A lone phenylalanine is the only aromatic residue in a mostly helical site on the target, an archaeal VapC9 PIN-like domain-containing protein. The binder is a 65-residue minibinder. All structures and binding outcomes described here are computed predictions, and none comes from an assay.

Target sequence: MSDEASEGETRPVVALDASALMAPVEANVRLFEELDRLLGSYDPVVPSAVLEELDGIGSGAGKAATAASVGADLAERAETVDVEGAYADDALVDLARSGRVAYVVTLDRPLVERVLDADTPVICLRGRDTLTVTDP

Starting binder sequence: GVENMTLEEAIEKGYEIYKELYEKFKDDPEKREELEENYSPFVPLLEVGYLTAKSFFRHLRRLGQ

Initially, binder helix 2 lays P41, F42, L45 and V48 against target V25, T66, P24 and R30, respectively. In the following loop, binder Y50 lies among target P24, R30, F32, E33 and L74, hydrogen-bonding to E33 and the backbone of L31 and F32. Binder helix 3 meets target S69, V70 and D73. Each trial modifies the incumbent, the best design so far, and substitutions carry forward only if they improve on it.

Trial 1, L45I, greatly weakens predicted affinity. Isoleucine keeps the contact with target P24 and adds V25, but hydrogen bonds from binder N38 to target T66 and from binder Y50 to target E33 disappear. A β-branched side chain may shift how helix 2 sits.

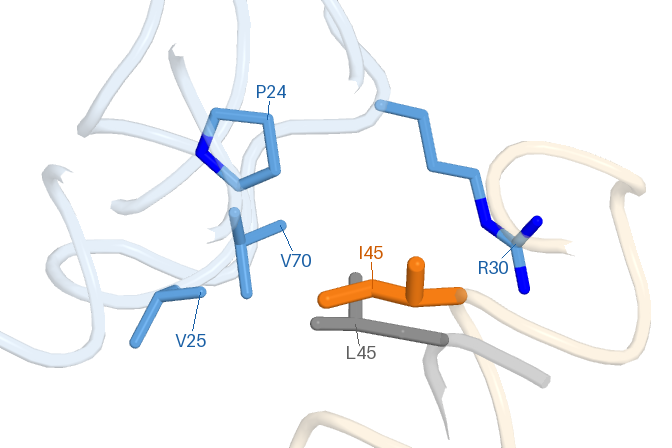
L45I is shown with the old side chain in gray, the new one in orange, and target P24, V25, R30 and V70 in blue. Only one of the repeated predictions is pictured each time, with dashes for its possible hydrogen bonds; a bond that most other predictions lack is treated as absent in the text.

In trial 2, the binder bearing Y50E is predicted to bind less well than the incumbent. Glutamate hydrogen-bonds to the target backbone from L31 to E33 but gives up the ring's contacts with P24 and L74, and binder L51 leaves target V70. The lost nonpolar contact plausibly outweighs the polar gain in this setting.

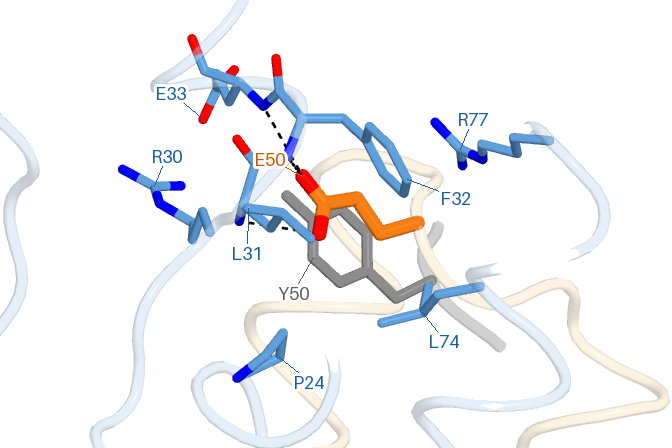
Y50E is shown with target P24, R30 to E33, L74 and R77.

Trial 3 introduces E37A+P41Q, and modelled binding drops sharply. Alanine removes a marginal contact with target K63, while glutamine trades proline's packing against target V25 for a hydrogen bond to its backbone. Binder N38 loses its hydrogen bond, and L45 and V48 their packing, suggesting a displaced helix 2, though neither substitution can be blamed alone.

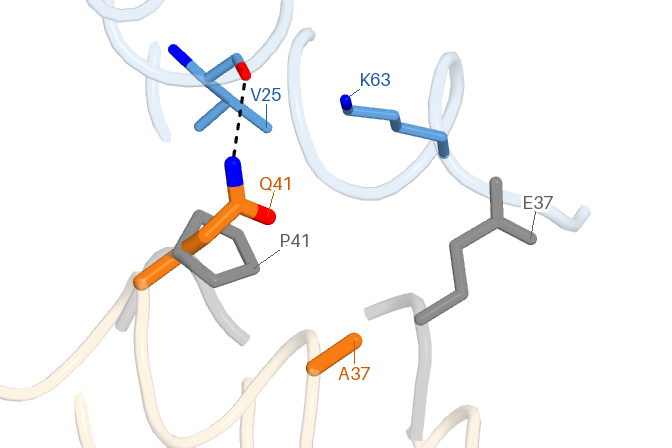
E37A+P41Q is shown with target V25 and K63.

In trial 4, the Y50E+R62F variant is a far worse binder than the incumbent by prediction. It replaces the loop tyrosine and a helix 3 arginine that hydrogen-bonds to target S69. The variant cannot be placed reliably on the target, so no new contacts are available to explain the result.

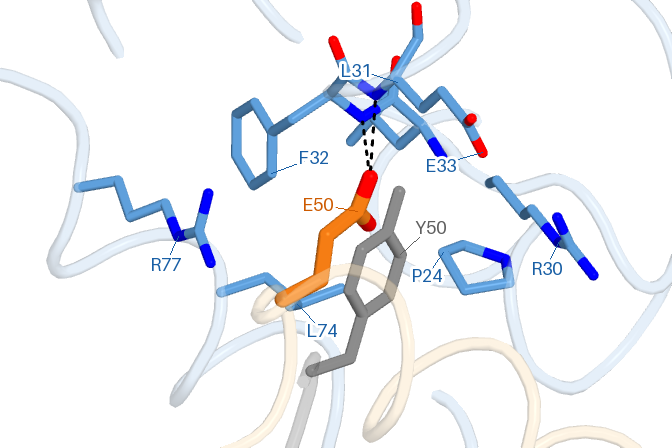
Y50E appears beside target P24, R30 to E33, L74 and R77.

Trial 5, V48A, improves predicted affinity and becomes the incumbent. Alanine still touches target R30, and binder L45 now reaches target V25 as well as P24. Alanine favors helices more than β-branched valine does, which may help the end of helix 2 settle against the target.

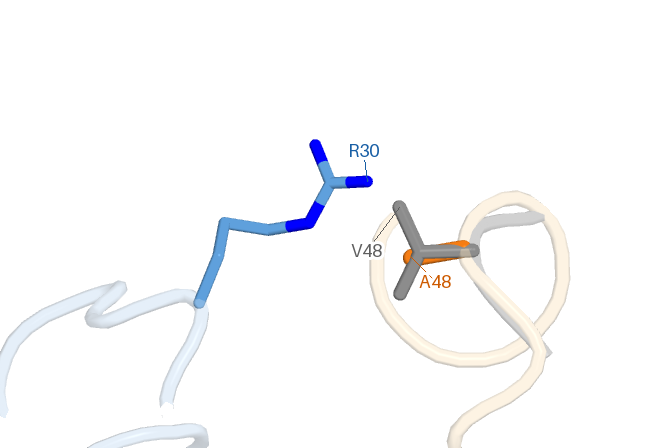
V48A is shown with target R30.

In trial 6, the binder bearing Y50E, now alongside A48, is expected to bind far less well than the incumbent. Glutamate again engages the target backbone while abandoning P24 and L74. Binder L45 and L51 also part from target V25 and V70, so the packing gained with V48A is undone.

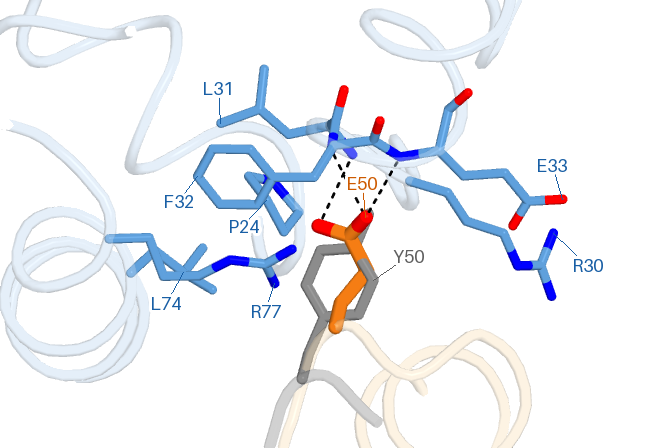
Target P24, R30 to E33, L74 and R77 are drawn around Y50E.

Trial 7 combines N38F+Y50E, and computed binding falls steeply. On helix 2, phenylalanine exchanges a hydrogen bond to target T66 for packing against G62, K63 and T66, and binder E37 gains a salt bridge to target K63. However, the packing losses of trial 6 recur, and binder H59 loses its hydrogen bond to target S69.

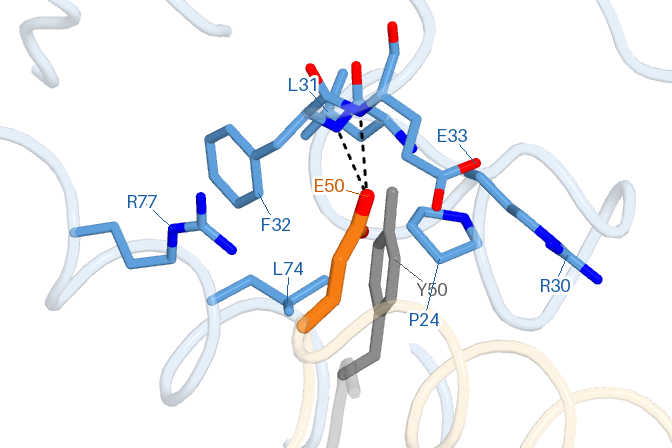
A close-up of Y50E includes target P24, R30 to E33, L74 and R77.

In trial 8, the P41R variant is modelled as a much poorer binder than the incumbent. Arginine still contacts target V25, but binder N38 loses its hydrogen bond to target T66, and binder L45 and A48 separate from target V25 and R30. As with glutamine, a long polar side chain seems to fit poorly where compact proline meets a valine.

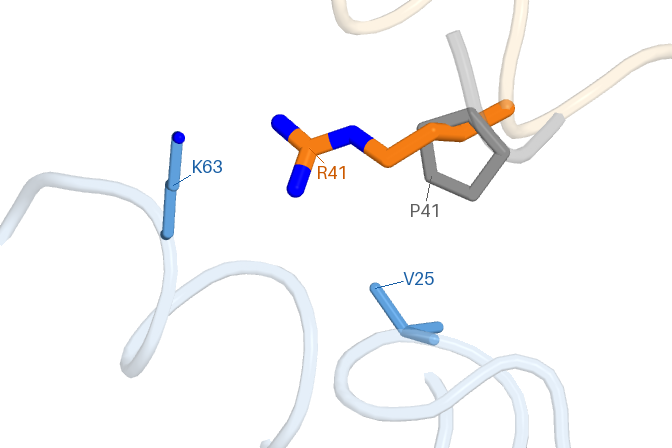
P41R is shown with target V25 and K63.

Trial 9, N38L+Y50E, strongly weakens predicted affinity. Leucine rests against target K63 and T66, but its side chain cannot hydrogen-bond as asparagine does. The packing losses of trial 6 return, so neither hydrophobic replacement at binder position 38 rescues Y50E.

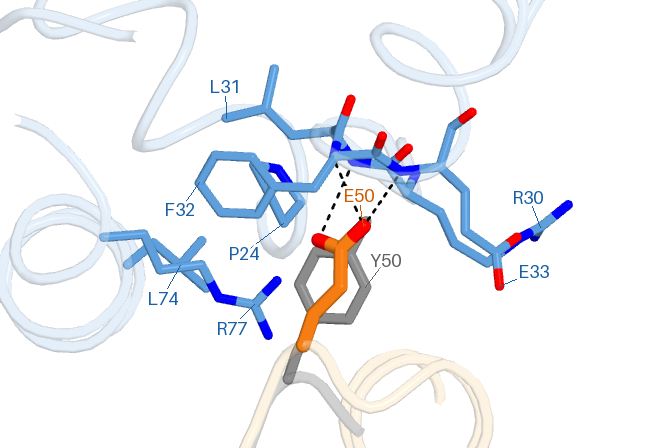
Y50E is drawn among target P24, R30 to E33, L74 and R77.

In trial 10, the binder bearing L45I+H59Q is predicted to hold the target far less well than the incumbent. The original leucine touches target P24 and V25, and the helix 3 histidine hydrogen-bonds to target S69 and D73. No dependable bound arrangement emerges, leaving each substitution's role unresolved.

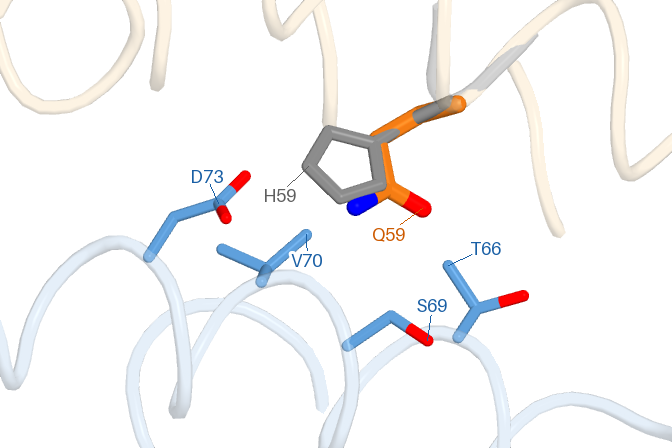
H59Q is shown with target T66, S69, V70 and D73.

Trial 11 introduces A48G, and modelled binding drops sharply. Glycine only grazes target R30 and E33, and binder L45 loses target V25. Removing the methyl group probably costs both direct contact and helix stability.

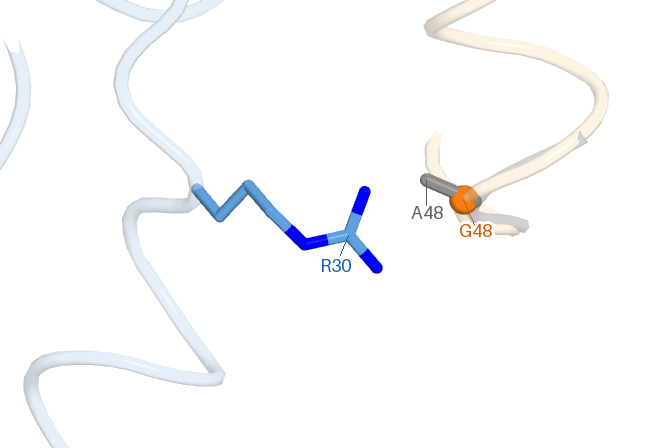
A48G is shown with target R30.

In trial 12, the Y50E+H59Q variant is a better binder by prediction and becomes the incumbent, retaining A48. Glutamate hydrogen-bonds to the backbone of target L31, F32 and E33, with the same packing losses as before. Glutamine preserves histidine's contacts with target S69, V70 and D73 and adds a hydrogen bond to the S69 backbone. Binder S55 and R58 now rest against target D73, and binder R62 against target S69. Only H59Q separates this design from that of trial 6, so it accounts for the reversal when E50 is present, perhaps by seating helix 3 more closely. Its effect as a single substitution is untested.

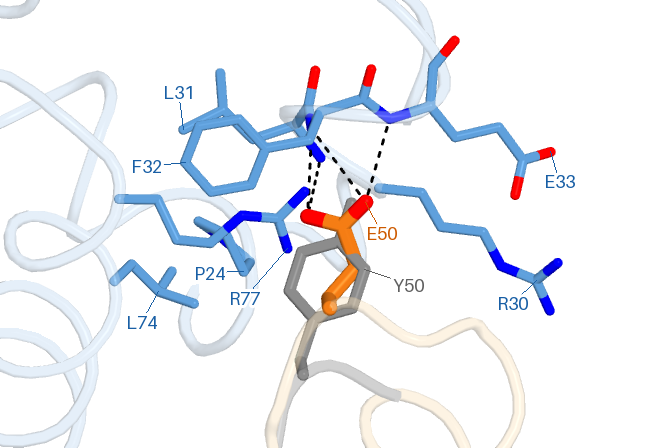
The view of Y50E includes target P24, R30 to E33, L74 and R77.

Trial 13, L45I on the new incumbent, weakens predicted affinity. Isoleucine again adds target V25 to the P24 contact, while binder R58 loses its packing against target D73. Reaching V25 is evidently not enough, and side-chain branching may matter more.

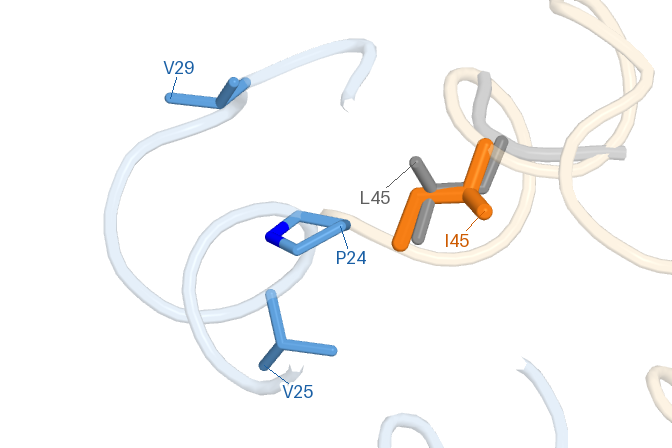
L45I is shown with target P24, V25 and V29.

In trial 14, the binder bearing K31R+F42L is expected to bind about as well as the incumbent, which stays. Binder position 31, on helix 2, makes no persistent target contact with either side chain. Leucine gives up phenylalanine's contact with target T66 and only brushes V70, while binder R62 comes against target T66, possibly compensating.

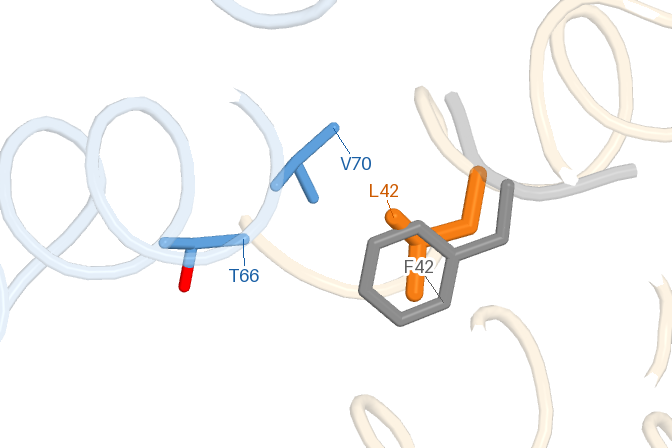
F42L is shown with target T66 and V70.

Trial 15 introduces A48H, and computed binding holds roughly steady, so alanine stays. Histidine keeps the contact with target R30, and binder R62 gains a hydrogen bond to the backbone of target A65. This tolerance suggests that valine's drawback is its branching rather than its size.

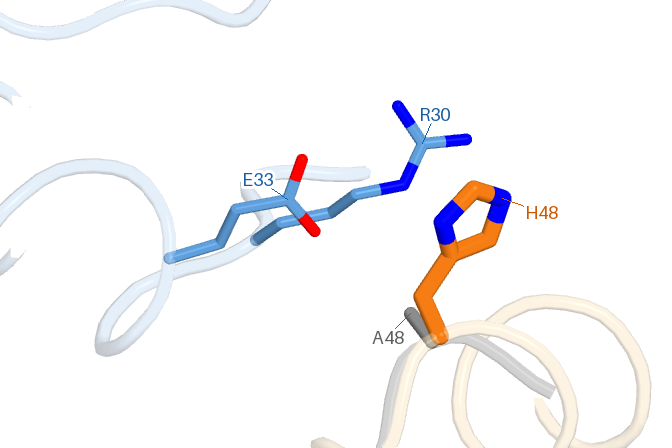
A48H is shown with target R30 and E33.

In trial 16, the F42L variant is modelled as about equal to the incumbent and is not retained. Leucine again makes only a glancing contact with target V70, and binder R62 takes up packing against target T66. The resemblance to trial 14 suggests that K31R contributes little and that the aromatic ring is dispensable.

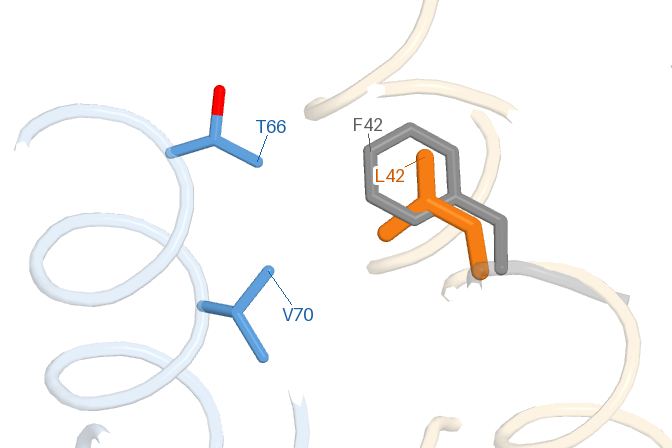
Target T66 and V70 are drawn beside F42L.

Trial 17, E37D, leaves predicted affinity essentially unchanged, and the incumbent stands. The shorter acid on helix 2 keeps the contact with target K63 and adds a salt bridge to it. The contacts do not explain why this brings no gain, although ion pairs exposed to water often contribute little.

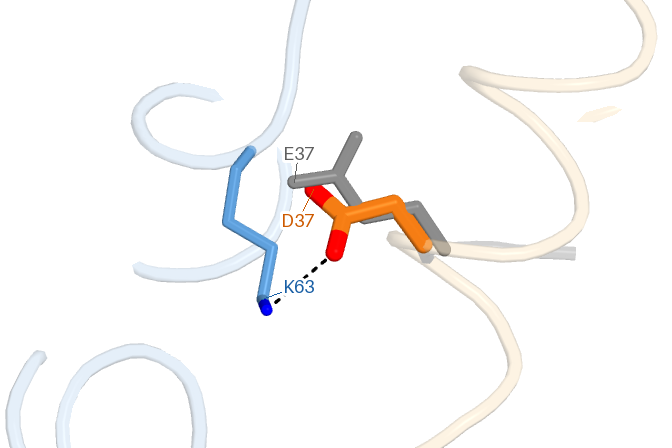
E37D is shown with target K63.

The best design overall is V48A+Y50E+H59Q, from trial 12. It is predicted to bind far better than the starting design, and its interface is modelled with confidence.

Final binder sequence: GVENMTLEEAIEKGYEIYKELYEKFKDDPEKREELEENYSPFVPLLEAGELTAKSFFRQLRRLGQ

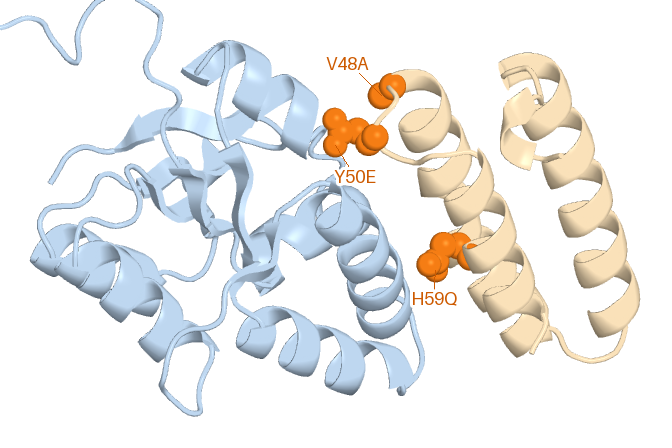
The final complex is shown with the target in pale blue, the binder in pale orange and the V48A+Y50E+H59Q side chains as orange spheres.

The predictions favor a binder whose helix 2 covers target V25 and P24 with proline at position 41 and leucine at 45, and meets target R30 with alanine or histidine at 48. They disfavor long polar side chains at 41, isoleucine at 45 and glycine at 48, where valine is also inferior to alanine. Binder position 42 accepts phenylalanine or leucine, and position 37 accepts either acid opposite target K63. Binder N38 remains against target T66, its hydrophobic replacements having been tried only with Y50E.

Beyond helix 2, the predictions favor binder E50 hydrogen-bonding to the target backbone around F32, together with binder Q59 hydrogen-bonding to target S69 and D73. These are supported by the backbone of binder G49 at target R77, a salt bridge from binder R58 to target D73, and binder R62 against target T66 and S69. Glutamate at binder position 50 is best avoided without glutamine at 59, since every design pairing it with histidine there is predicted to bind worse than its tyrosine-bearing parent.